Researcher: The target is a peptidase of the HslV family.

Target sequence: MTTIAFDGKVLAADGQLTRGSNICNLNTQKLFICPSDEEWWITGERIVAFGVSGDITGQLALLETVRLRPGYKGLTQSSQLPAKMDFTFLMLLASGKAIVGGKREDDVTLWWSEATPPLATGSGYEYALGAMKMGANAVRAVEIASECDIYTGGEISTYELRR

Starting minibinder: MKDNEKYPAEEVKEILVELAVRYSGLNEEQTKQLEEILSKYVEKSPTVTWEEYVEMMVNTDALAYLGPGIIDKPGELKI

In silico complex, binder last:
Amino acid sequence: MTTIAFDGKVLAADGQLTRGSNICNLNTQKLFICPSDEEWWITGERIVAFGVSGDITGQLALLETVRLRPGYKGLTQSSQLPAKMDFTFLMLLASGKAIVGGKREDDVTLWWSEATPPLATGSGYEYALGAMKMGANAVRAVEIASECDIYTGGEISTYELRR
Amino acid sequence: MKDNEKYPAEEVKEILVELAVRYSGLNEEQTKQLEEILSKYVEKSPTVTWEEYVEMMVNTDALAYLGPGIIDKPGELKI
Repeated sequence: MTTIAFDGKVLAADGQLTRGSNICNLNTQKLFICPSDEEWWITGERIVAFGVSGDITGQLALLETVRLRPGYKGLTQSSQLPAKMDFTFLMLLASGKAIVGGKREDDVTLWWSEATPPLATGSGYEYALGAMKMGANAVRAVEIASECDIYTGGEISTYELRR
Repeated sequence: MKDNEKYPAEEVKEILVELAVRYSGLNEEQTKQLEEILSKYVEKSPTVTWEEYVEMMVNTDALAYLGPGIIDKPGELKI
């Protein structure tokens, strides 16, 4: 599992990849930043970055879904993914909005809602959210979660939302 | 739920290879390995089921982080 935290300025994520009870990788990329030559969209709003937690398939599935390309307008209410995927995400929009969402294993559609920081998702989210409520920044929140959640660990990656 | 939806296998392979190279940082050797793995689905049928689509995604991500090997159970790897 994972801890992804957003403090209103910085989006942070751990690097731990897990297979059952085994740590497989401590430098896994969980944050995705929209490159300058692409456009990522959710319901007509532009995505600048997101982090993903849950099944590893959530990374490529969400990347494929958000990309603007011929015949596809990004993530919309009509978007569908295979039922055997279970993941959550935290997205930052170009407007400065943040979105929390996910895909339940038994659904073919995604759910999401706009939310205000501090925000967190993943198996360690409660630790990270509590830490930020007490004044920690996002990086420190992920560090604290890695001390408490056995599925959070490894290298911490960051993205700073520019205004 | 029984799902009869099919996806063009070549298109799925092309998209996954592109995403892995661009976003997972595959080198040339890893890219060739990925293409070999995903080509097995294309050679079997012009389309893939939802289950095969998930398998292709799992093996694409696993190659980037674990190296070559086929993972056939969705949900086994967690981020």

Modeller: Every structure and effect on binding here is a prediction, presumably a reasonable guess, but not a measurement.

Researcher: What does Y65L, in the binder's third helix, do?

Modeller: Predicted binding is about the same. The binder has no reliable placement on the target with either tyrosine or leucine, so there are no contacts to compare. The starting design remains the running best.

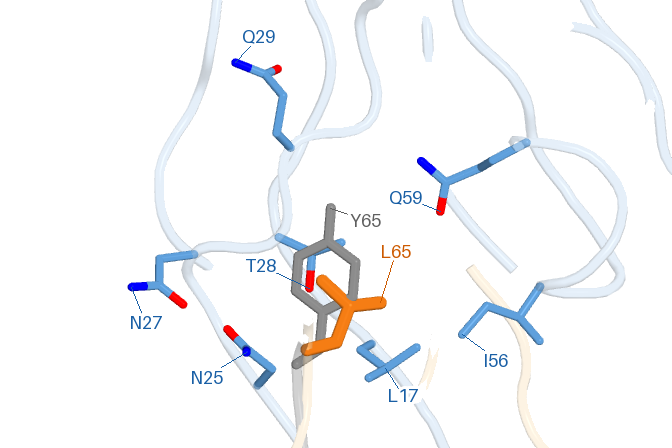
Y65L is shown with the old side chain in gray, the new in orange, and target residues including Leu17, Ile56 and Gln59 in blue. Here and below, any dashes link polar atoms that lie close in one sampled model; the text follows the consensus of the predictions, so the two can differ.

Researcher: And S24F, in the first helix?

Modeller: It comes out far ahead in the prediction and becomes the running best. With serine the placement is uncertain, whereas binder Phe24 rests against target Phe32 and Leu60. A large nonpolar ring probably anchors the helix on a hydrophobic patch that a small hydroxyl side chain cannot cover.

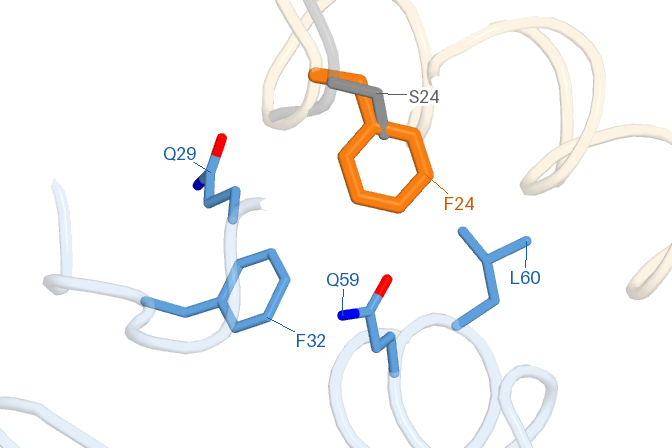
S24F is shown with target Gln29, Phe32, Gln59 and Leu60.

Researcher: What about I79V, at the binder's C-terminus?

Modeller: The prediction is essentially unchanged, so isoleucine stays. Valine, one carbon shorter, gives up target Val52 and Ser53 but meets Lys30. It keeps the contacts with target Ile56 and Gln59 and the backbone hydrogen bond to Gly54, which may be enough.

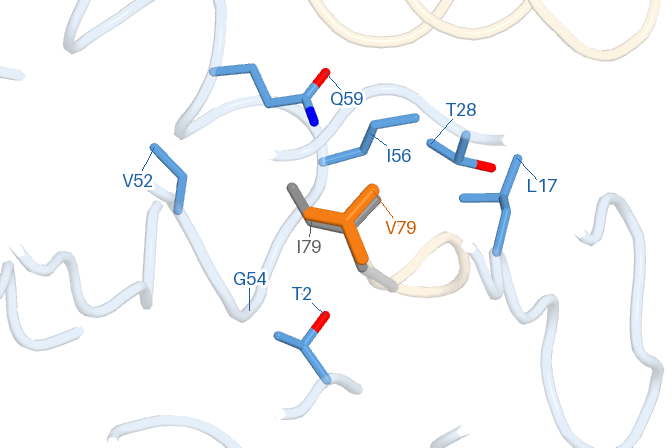
I79V appears among target residues including Val52, Gly54, Ile56 and Gln59.

Researcher: How do E5R, in the N-terminal loop, and D61L, in the third helix, fare together?

Modeller: Predicted binding is stronger, and both carry forward. Binder Glu5 has no stable partner, while arginine hydrogen-bonds to target Gln80 and the Leu81 backbone and touches Val108. Binder Leu61 meets target Ile56 and Leu60 just as aspartate does, but without putting a charge against nonpolar side chains. Either mutation, or both, could be responsible.

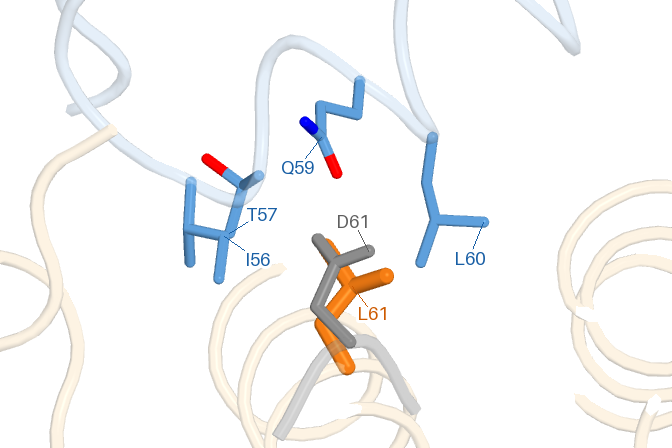
D61L is drawn with target Ile56, Thr57, Gln59 and Leu60.

Researcher: What happens with I15L, in the first helix?

Modeller: It comes out level in the prediction and is not kept. Both side chains lie against target Glu64, and their matching size and nonpolar character seem to make them interchangeable.

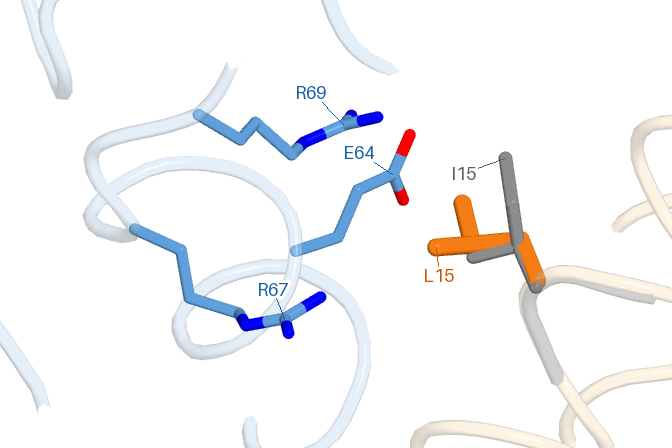
I15L is shown beside target Glu64, Arg67 and Arg69.

Researcher: And D3Q, in the N-terminal loop?

Modeller: That design is predicted to bind worse, so aspartate stays. Binder Asp3 hydrogen-bonds to the backbone of target Ala83 and contacts Ala83 and Val108; glutamine only grazes target Gln80. Binder Arg5 also loses its bond to target Leu81, and binder Tyr53 leaves target Pro82. The short carboxylate may hold this whole region in place.

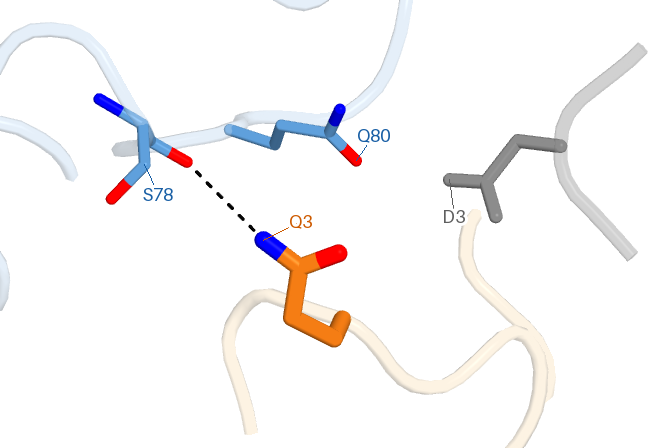
D3Q is shown with target Ser78 and Gln80, the old binder overlaid on the new pose.

Researcher: What does L19Y do in the first helix?

Modeller: Predicted binding hardly moves, and leucine is retained. Tyrosine keeps target Glu64, trades Leu60 and Arg67 for Leu63, and hydrogen-bonds to Arg69. Nearby, binder Phe24 gains target Leu60, while binder Tyr23 loses target Arg67. These changes plausibly cancel.

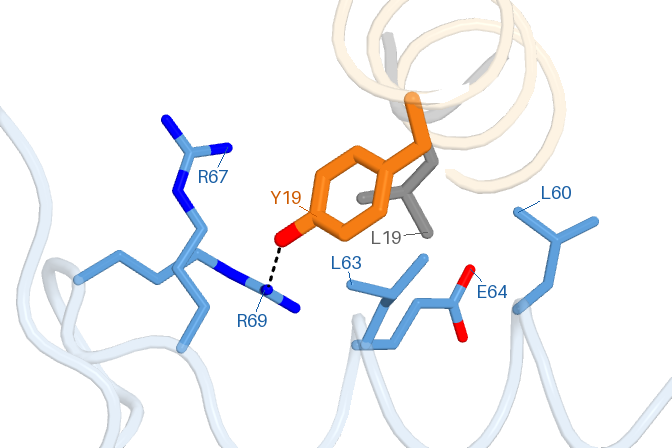
L19Y appears with target Leu60, Leu63, Glu64, Arg67 and Arg69.

Researcher: Back in the third helix, what about Y65A?

Modeller: It is a predicted loss and is dropped. Binder Tyr65 lies against target Leu17, Thr28, Ile56 and Gln59, hydrogen-bonding to Gln59 and the Gln29 backbone. Alanine offers only a backbone bond to target Asn25, presumably leaving that site unfilled. The neutral Y65L result comes from a binder with no reliable placement, so it says little about this site.

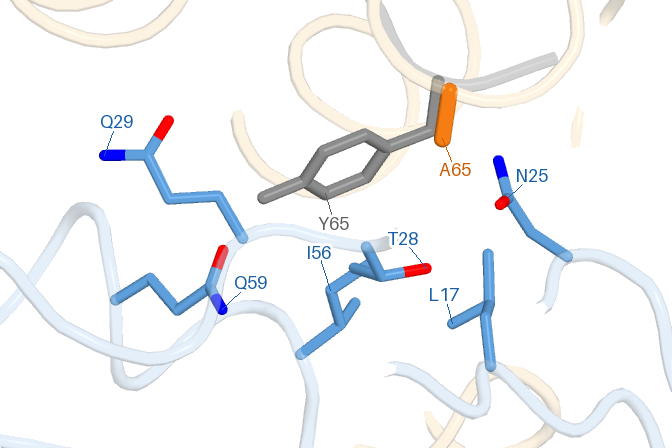
Y65A is drawn with target Leu17, Asn25, Thr28, Gln29, Ile56 and Gln59.

Researcher: How does R22K, in the first helix, compare?

Modeller: It is computed to be neutral, so arginine stays. Lysine preserves the salt bridges to target Asp37 and Glu38, suggesting that positive charge is what matters here. It also avoids arginine's close approach to the like-charged target Arg67, but binder Tyr23 loses its hold on that residue.

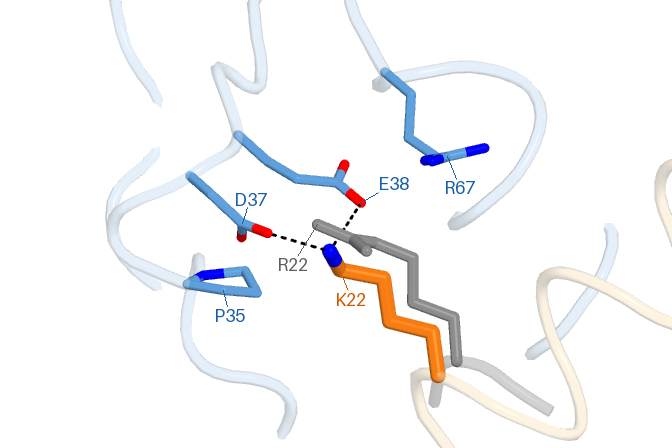
R22K is shown with target Pro35, Asp37, Glu38 and Arg67.

Researcher: And L61F, in the third helix?

Modeller: This design comes out behind in the prediction and is set aside. Leucine sits on target Ile56 and Leu60. Phenylalanine leaves Leu60 and reaches target Leu17, Thr28 and Gln59, which binder Tyr65 already uses. Since Tyr65 loses target Leu17, the two rings may be competing for space.

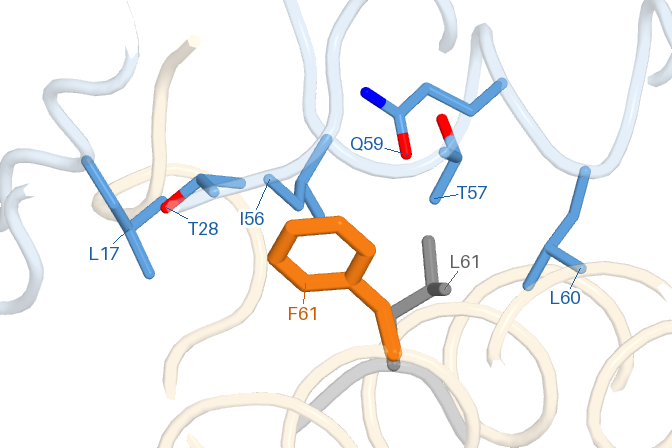
L61F appears with target residues including Leu17, Thr28, Ile56 and Leu60.

Researcher: What about W50I, earlier in that helix?

Modeller: There is no appreciable predicted change, and the running best stands. Tryptophan covers target Pro82, Ala83 and Lys84; isoleucine keeps Pro82 and Lys84, with some contacts lost elsewhere. The big ring appears dispensable.

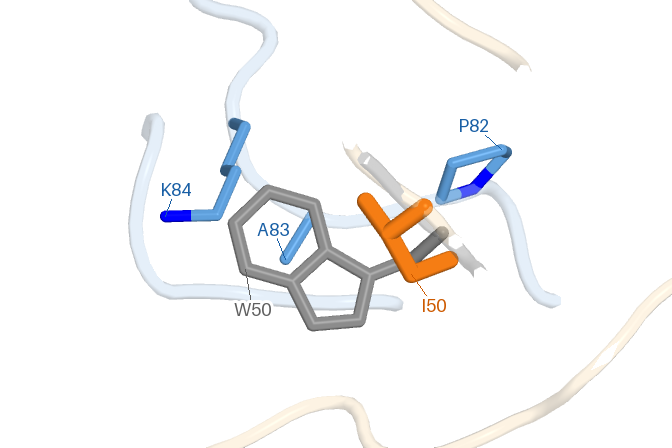
W50I is drawn beside target Pro82, Ala83 and Lys84.

Researcher: What does E76W do in the C-terminal loop?

Modeller: Predicted binding is weaker, so glutamate remains. Either residue lies against target Arg19, and the only contact lost is between binder Asp3 and target Val108. The contacts explain little, though removing a negative charge beside an arginine could contribute.

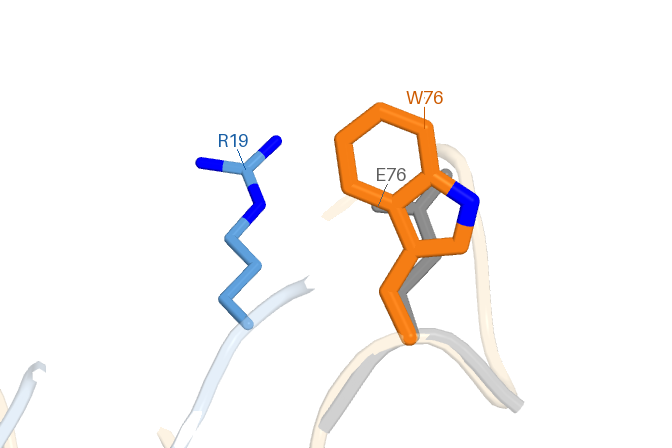
E76W is shown next to target Arg19.

Researcher: And W50S, in the third helix?

Modeller: That is a predicted gain, giving a new running best. Serine touches only target Pro82, releasing Ala83 and Lys84. Elsewhere, binder Val58 reaches target Thr57 and binder Asp72 settles against target Arg19, although binder Tyr65 loses its bond to target Gln29. As isoleucine is neutral here, a much smaller or more polar residue may be what lets the binder seat better.

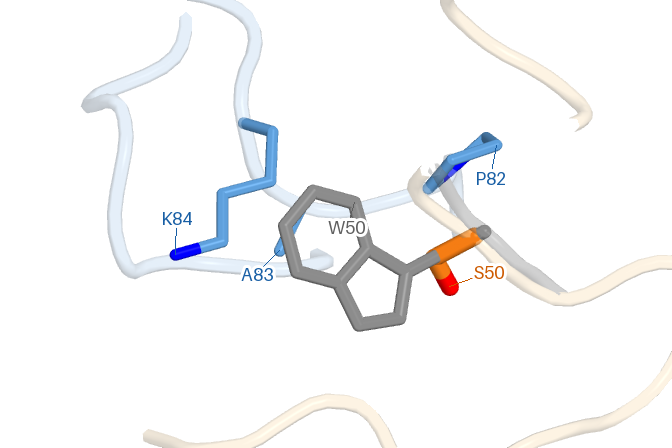
W50S appears beside target Pro82, Ala83 and Lys84.

Researcher: What does I79V do on this running best?

Modeller: The two designs are about even in the prediction, and isoleucine stays. Valine keeps target Lys30, Ile56 and Gln59 and the backbone bond to Gly54. An added backbone bond to target Met1 brings no evident benefit.

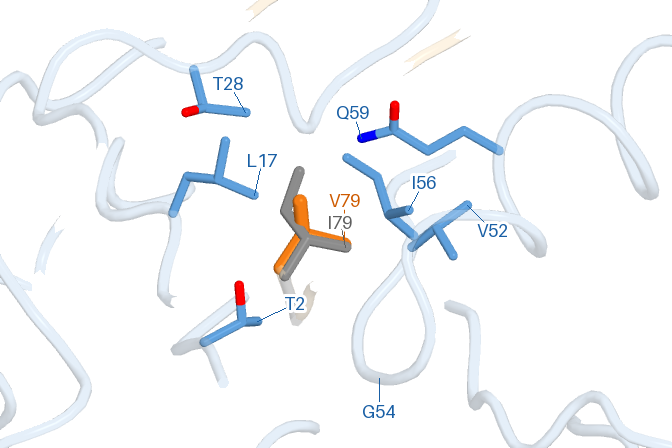
I79V is drawn with target residues including Thr2, Gly54, Ile56 and Gln59.

Researcher: How about D72Y, in the C-terminal loop?

Modeller: It is predicted to bind better and carries forward. Tyrosine gives up aspartate's salt bridge to target Arg19 but still lies against that residue, and aromatic rings often pair well with arginine's flat, charged group. Binder Tyr65 also gains hydrogen bonds with target Asn25 and Gln29, while binder Glu76 loses its backbone bond to target Gly20. The benefit may therefore be partly indirect.

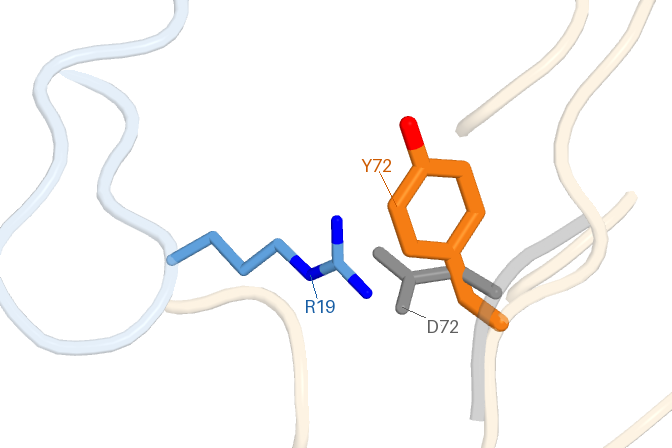
D72Y is shown with target Arg19.

Researcher: And T60Y, in the third helix?

Modeller: The predicted loss is large, so threonine stays. Both residues touch target Leu60, but with tyrosine, binder Leu19, Met57 and Tyr65 lose target Arg67, Met85 and Leu17, respectively. Losses across two helices suggest that the bulky ring props the interface apart.

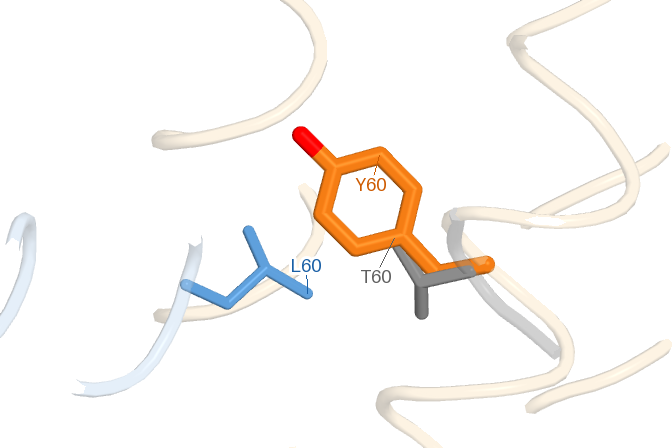
T60Y is drawn beside target Leu60.

Researcher: What if L61F is combined with E76T?

Modeller: The pair is computed to be unfavorable, and neither is kept. Binder Phe61 again shifts toward target Leu17, which binder Tyr65 loses. Threonine forfeits binder Glu76's salt bridge to target Arg19, present in this running best, and merely brushes that region. L61F alone is a predicted loss on an earlier design, so the share due to E76T is unclear.

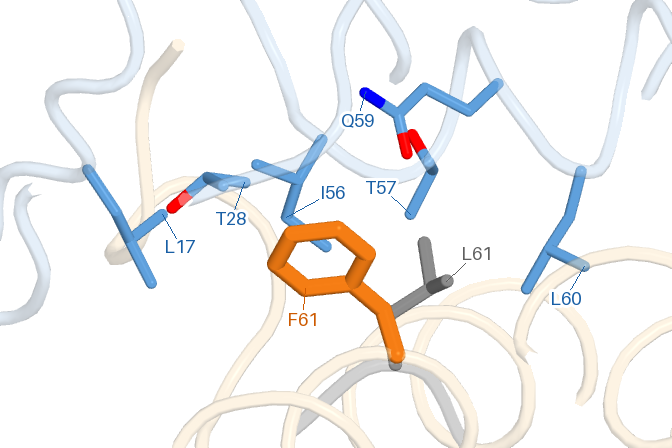
L61F is shown among target residues including Leu17, Ile56, Gln59 and Leu60.

Researcher: And I79V, with binder Tyr72 in place?

Modeller: Predicted binding is again much the same, and isoleucine is retained. Valine covers less, losing target Leu17, Val52 and Gln59, but keeps Lys30, Ile56 and the Gly54 backbone bond. That bond survives in every valine design and may matter more than the extra carbon.

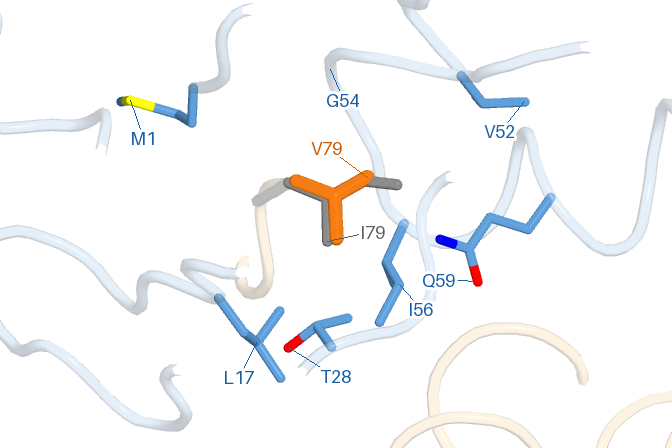
I79V appears with target residues including Met1, Leu17, Val52, Gly54 and Ile56.

Researcher: Which design is best overall?

Modeller: The one carrying E5R, S24F, W50S, D61L and D72Y. It is predicted to bind far better than the start, with a confidently modelled interface.

Its sequence: MKDNRKYPAEEVKEILVELAVRYFGLNEEQTKQLEEILSKYVEKSPTVTSEEYVEMMVNTLALAYLGPGIIYKPGELKI

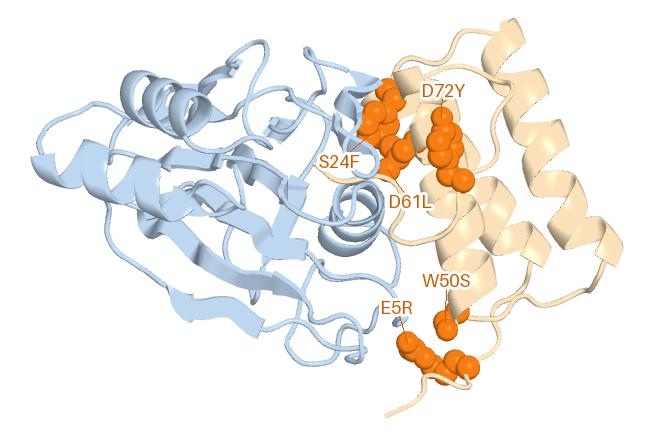
The whole complex is shown with the target in pale blue, the binder in pale orange, and side chains that differ from the start as orange spheres.

Researcher: What does this target want from a binder?

Modeller: The predictions favor a closely fitted, largely nonpolar center. An aromatic ring at binder position 24, against target Phe32 and Leu63, gives the largest predicted gain. Binder Met57, Thr60 and Leu61 gather around target Leu60, while binder Tyr65 combines bulk with hydrogen bonds between target Leu17 and Gln59.

Around that center, they favor aspartate at binder position 3, a small polar residue at 50, and tyrosine at 72 with glutamate at 76 beside target Arg19. Binder Arg5 is favored too, though only assessed together with Leu61. Either arginine or lysine at binder position 22 suits target Asp37 and Glu38, and either isoleucine or valine at 79 allows backbone pairing with target Gly54.

On the binder, the predictions argue against tyrosine at 60 above all, and also against phenylalanine at 61, tryptophan at 76, glutamine at 3 and alanine at 65. Aromatic rings seem to help where there is open target surface to cover, and to hurt where smaller side chains already fit.